The target was an antitermination protein from Alphaproteobacteria, or possibly one domain of it.

Target sequence: MNPKHALTRLATRISRYEDTVGGGQGVITWDDVAGAMPKSTLQSLMIRVKWSGENRFWEDLVWWALREIWPKDWKTQDPRRAQRLIELALRDWIDPGICHRCGGHEIDGRTVIRTRNKNQPIRSCPVCQGTGIRRPRSGRSMAKTIGVDEKTWRDIWRDRFAQLEATLNSLESQALKTLEKNLKGEKNDSMQK

The starting binder was a 63-residue miniprotein: MSFLDKLLGSKLTEEEEKRLSSFSVQEFWDMLEKAGGDNLSDEEFEKAMEEMFEIREKFKKRR

Predicted complex (target, then binder):
Amino acid sequence: MNPKHALTRLATRISRYEDTVGGGQGVITWDDVAGAMPKSTLQSLMIRVKWSGENRFWEDLVWWALREIWPKDWKTQDPRRAQRLIELALRDWIDPGICHRCGGHEIDGRTVIRTRNKNQPIRSCPVCQGTGIRRPRSGRSMAKTIGVDEKTWRDIWRDRFAQLEATLNSLESQALKTLEKNLKGEKNDSMQK
Amino acid sequence: MSFLDKLLGSKLTEEEEKRLSSFSVQEFWDMLEKAGGDNLSDEEFEKAMEEMFEIREKFKKRR
């Protein structure tokens, strides 16, 4: 089981205390999960918001990301641009392109929506055309969002935005490896005794 | 006197700091814009951000 599924399943199970006491198959408490978190405040917030669904930490996540991942040599005359790019990168990282209309609900290899038509209650999602993937952002849309023309987007900010996304993915990978290592070590200790 | 005190025209009370500690980045930027801060240099923005982090740290257990 990958660490993402383990964290989600554990969070659900922790809400039922009796399931964490005396279970024989590597019982993990929510204290164990909290102790398995990375020491990095940013990485812990990333796990809490994306994986645990603790949306109350969204604002802290934005503040810490802006502080930690915005390179100092990326000077800008519009600090709102930094905020917009960080929030956009975070939103894309949290929601990796799942179509909002169908939510990725798949039947027979295509994502679908429910309809009011009793003769055809399920049909291929018309927004994503059955792919489950949200539409890519256009360069024009991105340029407008951060207040630059399309040439400036292509020449400067497209690569910088890609770097922000790569940084977020790298931090997530580090955080998930830390969780997996700590949870795996806990399982190994249980099996030894 | 902090940079935020000067920008806002008076020393911040504890109640004002507590309210600021719950601001989103968007609300913070909106506040700076209303205070006539559209023309902040990168250095001034960094100072304001640093002061906001100090305020947020002061009240982090209360958010």

The site covered two helical stretches of the target and the loop between them. One stretch carried acidic Glu59 and Asp60, hydrophobic Val62, Trp63, Trp64 and Leu66, and basic Arg67. The loop contributed Lys72, Lys75, Thr76 and Gln77, and the other stretch added Pro79, Arg80 and Gln83. All structures were computed, and every binding outcome was a prediction drawn from those models, not a measurement. Each round was built on and compared with the working design, the best binder up to that point.

Round 1 combined Phe45→Trp and Phe53→Leu. The binder's Phe45 had rested on target Pro79, and Phe53 on target Trp63, Trp64 and Arg67. Predicted affinity turned out about unchanged, and the pair was not kept. Trp45 additionally reached target Leu66, while Leu53 retained the same partners. Either both hydrophobic swaps were tolerated or their effects cancelled.

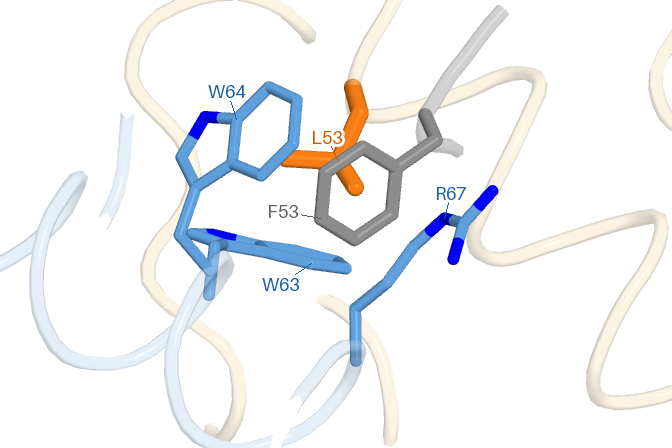
Phe53→Leu beside target Trp63, Trp64 and Arg67, with the old side chain gray, the new one orange and target residues blue. Throughout, dashed lines are the polar contacts of just the one model drawn; the description keeps to bonds found in a majority of the models.

Round 2 tried Val25→Thr and Arg63→Gln. Val25 had sat among target Val62, Trp63, Leu66 and Gln83, and the binder's terminal Arg63 had formed a salt bridge with target Asp60. Introduced into this binder, the pair was a large setback for predicted binding. No reliable bound arrangement emerged. A hydroxyl in a mostly nonpolar niche, the lost charge, or both could have been responsible.

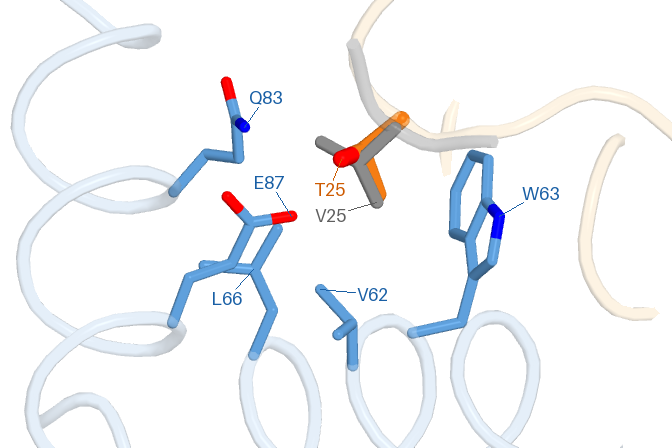
Val25→Thr with target Val62, Trp63, Leu66 and Gln83.

Round 3 paired Trp29→Asp with Phe53→Leu. Trp29 had lain against target Pro79 and Arg80, and Phe53 against target Trp63, Trp64 and Arg67. Against the target, these made for a far worse predicted binder, which could not be placed with confidence. Since Leu53 had appeared in round 1 without such a loss, suspicion fell on trading a broad ring for a small carboxylate, though that change was not tested alone.

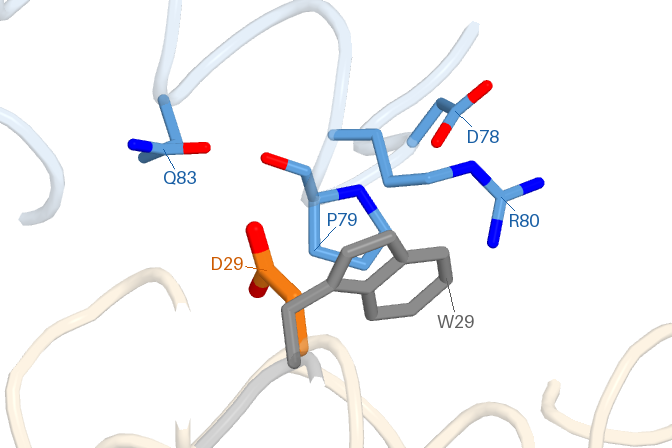
Trp29→Asp with target Asp78, Pro79, Arg80 and Gln83.

Round 4 introduced Phe28→Leu and Phe45→Pro, at positions that had touched target Trp63 and Pro79, respectively. The variant's computed affinity decreased sharply, and its binding geometry was uncertain. Proline lacks the backbone NH needed for helical hydrogen bonding and may have distorted the binder's fourth helix. Losing the ring at position 28 could also have mattered.

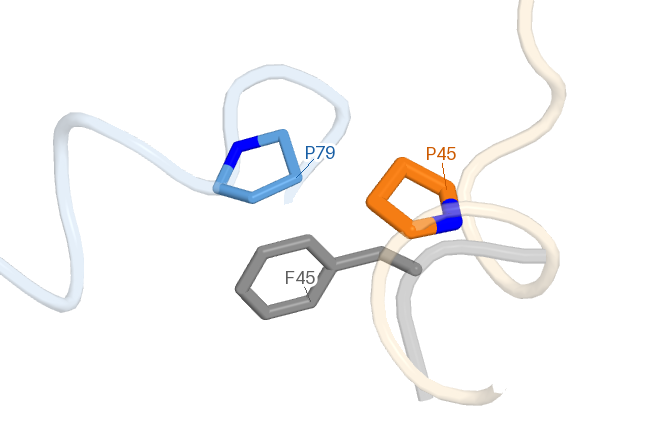
Phe45→Pro near target Pro79, with the variant laid onto the earlier design's pose.

Round 5 concerned Met49, which lay in the binder's fourth helix against target Trp63 and Leu66. The mutation to consider was Met49→Phe, which improved modelled binding and entered the working design. Phe49 kept both partners and added target Arg67, while the binder's Glu57 gained a hydrogen bond to target Trp64. A rigid ring probably filled this hydrophobic patch more fully than flexible methionine.

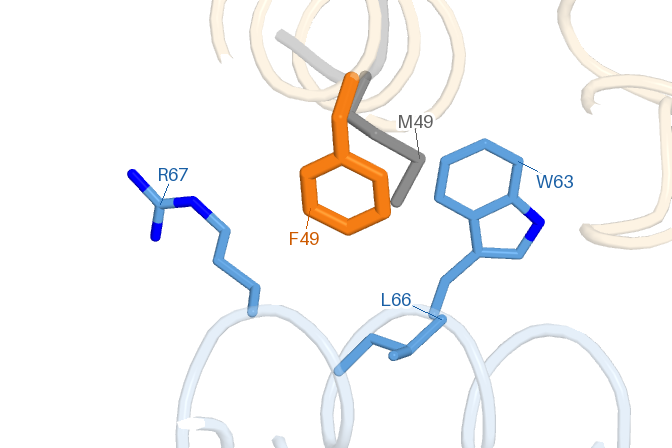
Met49→Phe with target Trp63, Leu66 and Arg67.

Round 6 tested Glu33→Trp and Asp42→Trp. Glu33 had made a salt bridge with target Arg80, while Asp42 had only grazed target Lys75 and Thr76. In a word, the predicted effect was neutral, and neither was kept. Trp33 lay against target Gln77, Asp78 and Arg80, and Trp42 spread over target Trp70, Trp74, Lys75, Thr76 and Pro79. The wider contact brought no net gain, perhaps because it only offset the lost salt bridge.

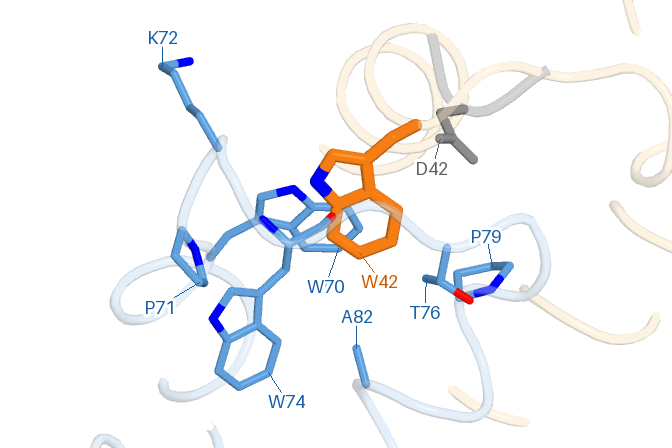
Asp42→Trp with target residues including Trp70, Trp74, Thr76 and Pro79.

Round 7 made Phe28→Tyr in the binder's third helix, where the ring had met target Trp63. Predicted affinity turned out lower, so Phe28 stayed. Tyr28 still touched Trp63, the binder's Asp42 gained hydrogen bonds to the target backbone at Thr76 and Gln77, and its Glu43 paired with target Lys75. These contacts did not explain the decline, although burying the added hydroxyl may have carried a cost.

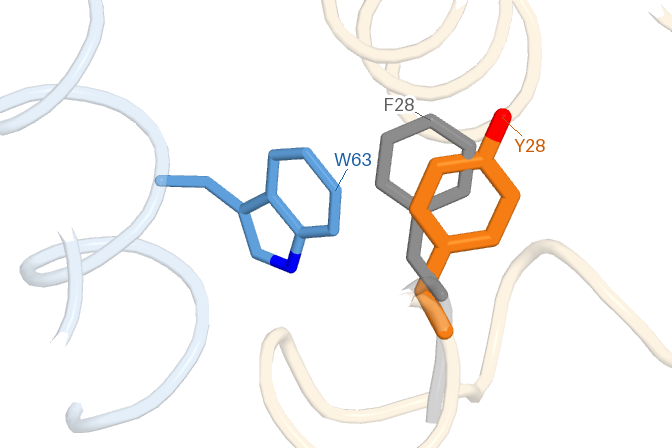
Phe28→Tyr beside target Trp63.

Round 8 combined Phe53→Leu and Glu57→His. Phe53 had covered target Trp63, Trp64 and Arg67, and Glu57 had leaned on and hydrogen-bonded to Trp64. In this binder, the pair was a setback for expected binding. Leu53 kept its neighbours, but His57 made no lasting contact with the target. The missing hydrogen bond was a plausible cause, though the smaller side chain at 53 could have contributed.

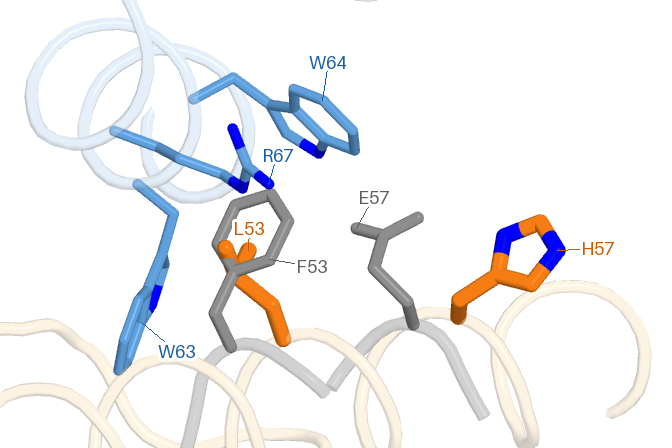
Phe53→Leu and Glu57→His with target Trp63, Trp64 and Arg67.

Round 9 tried Phe53→Gln and Arg56→Val. Phe53 had contacted target Trp63, Trp64 and Arg67, while Arg56 had lain along Trp63 and formed a salt bridge with target Asp60. Together they made for a much poorer binder in the prediction, with no trustworthy placement. Removing an aromatic surface and a charge pair at once probably undermined the fourth helix's hold.

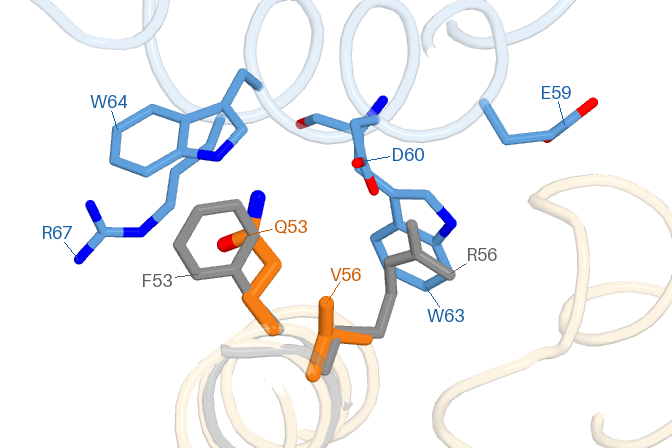
Phe53→Gln and Arg56→Val laid onto the earlier design's pose, near target Asp60, Trp63, Trp64 and Arg67.

Round 10 introduced Glu46→Met and Phe53→Tyr. Glu46 had just brushed target Lys72, and Phe53 had spanned target Trp63, Trp64 and Arg67. This variant's modelled affinity decreased greatly. Met46 found target Trp70, but Tyr53 kept only Trp64 and Arg67, and the binder's Gln26 lost its hydrogen bond to target Gln83. Accommodating the hydroxyl may have drawn the ring off Trp63, although Met46 could also have shifted the fit.

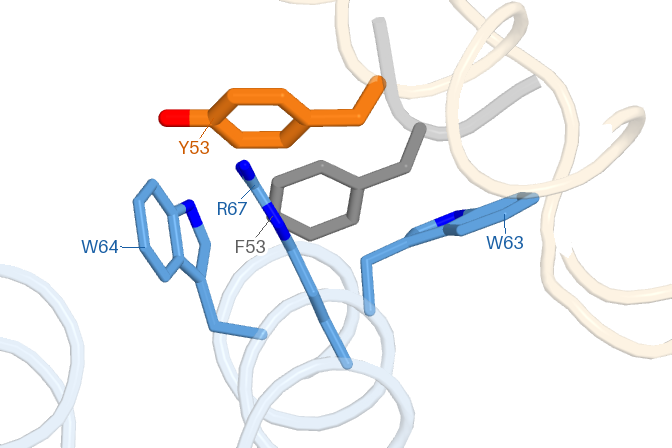
Phe53→Tyr with target Trp63, Trp64 and Arg67.

Round 11 considered Arg56→Tyr alone, replacing the side chain that had paired with target Asp60 and rested on target Trp63. It greatly worsened predicted binding. Tyr56 hydrogen-bonded to Asp60 but left Trp63, and the bond from binder Glu57 to target Trp64 disappeared. A neutral hydroxyl was apparently a poor substitute for arginine's positive charge and long, flexible stem.

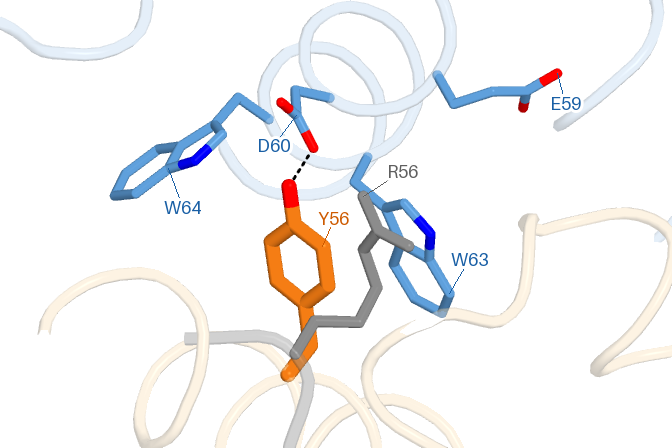
Arg56→Tyr with target Glu59, Asp60, Trp63 and Trp64.

Round 12 paired Ser24→Asn with Met52→Asp. Ser24, in a binder loop, had touched target Glu59, and Met52 had touched target Trp63. Summed up briefly, the prediction was far worse. No dependable complex was obtained. A carboxylate beside the tryptophan ring would be costly to strip of water, which made Asp52 a reasonable suspect, but Asn24 could not be excluded.

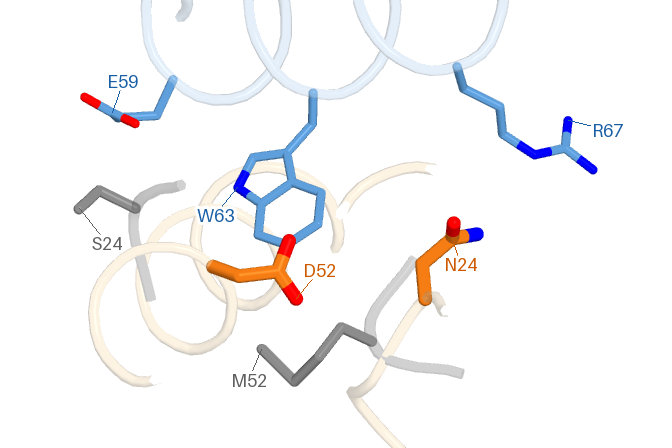
Ser24→Asn and Met52→Asp laid onto the earlier design's pose, near target Glu59, Trp63 and Arg67.

Round 13 tested Asp42→Ala and Phe45→Gln. Asp42 had made glancing contact with target Lys75 and Thr76, and Phe45 had sat on target Pro79. Computed affinity turned out higher, and both joined Phe49 in the working design. Ala42 had no persistent target contact, while Gln45 still met Pro79. The contacts left the gain unexplained, though glutamine may have suited the nearby polar loop and alanine may have steadied the binder's helix.

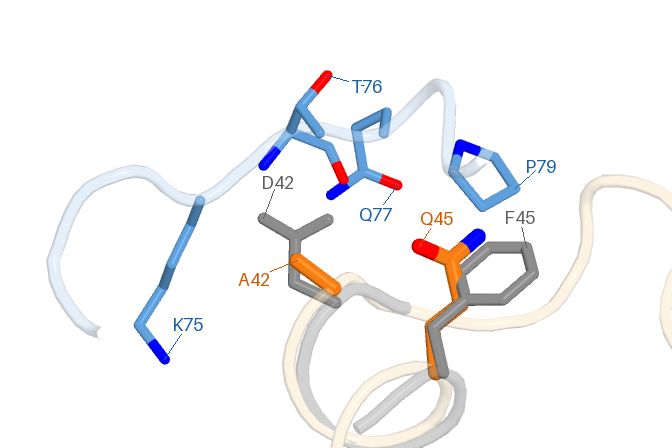
Phe45→Gln and Asp42→Ala with target Lys75, Thr76, Gln77 and Pro79.

Round 14 combined Phe53→Tyr and Glu57→Gln. Phe53 had pressed against target Trp63, Trp64 and Arg67, and Glu57 had touched and hydrogen-bonded to Trp64. Introduced together, they were a severe setback for predicted binding, leaving the binder's position unresolved. Both variants carrying Tyr53 had now fared badly, suggesting that a hydroxyl fitted poorly there, although neither isolated it. Glutamine might also have been a weaker hydrogen-bond acceptor for Trp64.

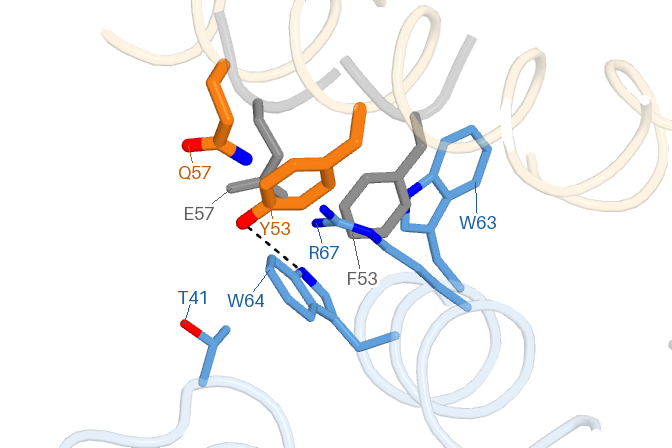
Phe53→Tyr and Glu57→Gln with target Trp63, Trp64 and Arg67.

Round 15 made Arg56→Glu, at the residue that had bridged to target Asp60 and flanked target Trp63. Against the target, this made for a far weaker predicted binder, without a credible docked arrangement. Reversing the charge probably turned attraction into repulsion near target Asp60 and Glu59, consistent with the losses seen when valine or tyrosine stood there.

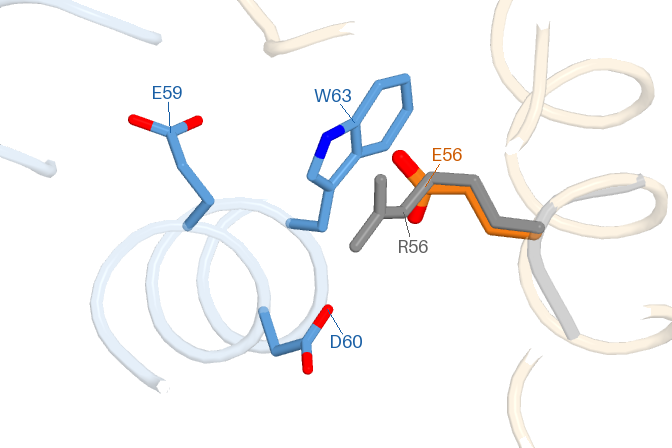
Arg56→Glu laid onto the earlier design's pose, near target Glu59, Asp60 and Trp63.

Round 16 tried Gln26→Ser and Met52→Ala. Gln26 had hydrogen-bonded to target Gln83, and Met52 had lain against target Trp63. The variant's predicted affinity increased, and both mutations were kept. Ser26 preserved the hydrogen bond, and Ala52 still touched Trp63. Shorter side chains may have made these contacts with less flexibility to surrender, and alanine, unlike the earlier aspartate, kept position 52 nonpolar. Neither mutation could be credited alone.

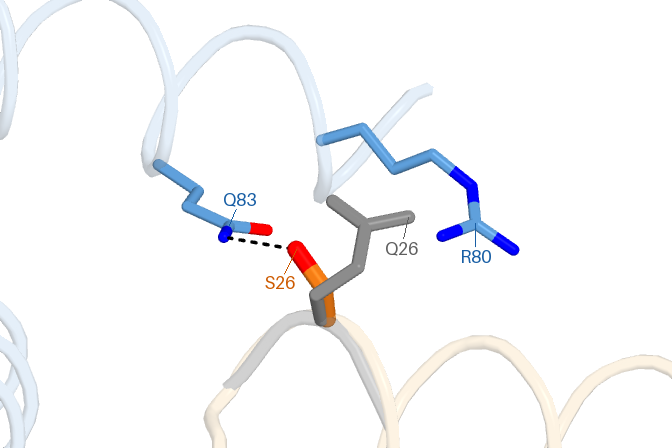
Gln26→Ser with target Arg80 and Gln83.

The best design overall carried Gln26→Ser, Asp42→Ala, Phe45→Gln, Met49→Phe and Met52→Ala. It was predicted to bind far better than the start, with a confidently modelled interface.

Final sequence: MSFLDKLLGSKLTEEEEKRLSSFSVSEFWDMLEKAGGDNLSAEEQEKAFEEAFEIREKFKKRR

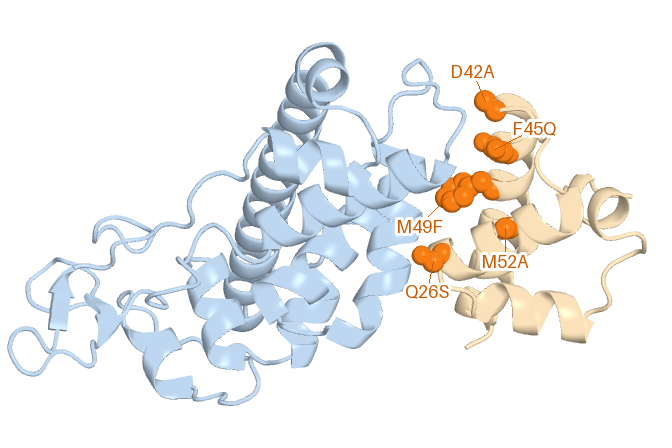
The whole final complex, with the target pale blue, the binder pale orange and side chains that differ from the start as orange spheres.

The predictions favored a nonpolar enclosure for target Trp63, built from binder Val25, phenylalanines at 28, 49 and 53, and a small Ala52, with a backbone hydrogen bond from Phe23. Beside it, binder Trp29 covered target Pro79 and Arg80. Among polar contacts, the clearest preference was for arginine at 56, facing target Asp60. Binder Glu57, Ser26 and Gln45 supplied hydrogen bonds to target Trp64, Gln83 and the Gln77 backbone, respectively. Complementary charges ringed the final model, though none of these was tested alone: binder Asp30 and Glu33 met target Arg80, Glu43 met target Lys75, Glu50 and Glu54 met target Arg67, and Lys60 met target Asp60.

The predictions argued directly against replacing Arg56 or adding a hydroxyl to Phe28. Less certainly, because the mutations came in pairs, they disfavored polar side chains at binder positions 25 and 53, aspartate at 29 or 52, proline within the fourth helix and loss of Glu57. Extra tryptophans at the rim brought no expected benefit, so the favored pattern was a closely fitted hydrophobic centre with well-matched polar partners around it.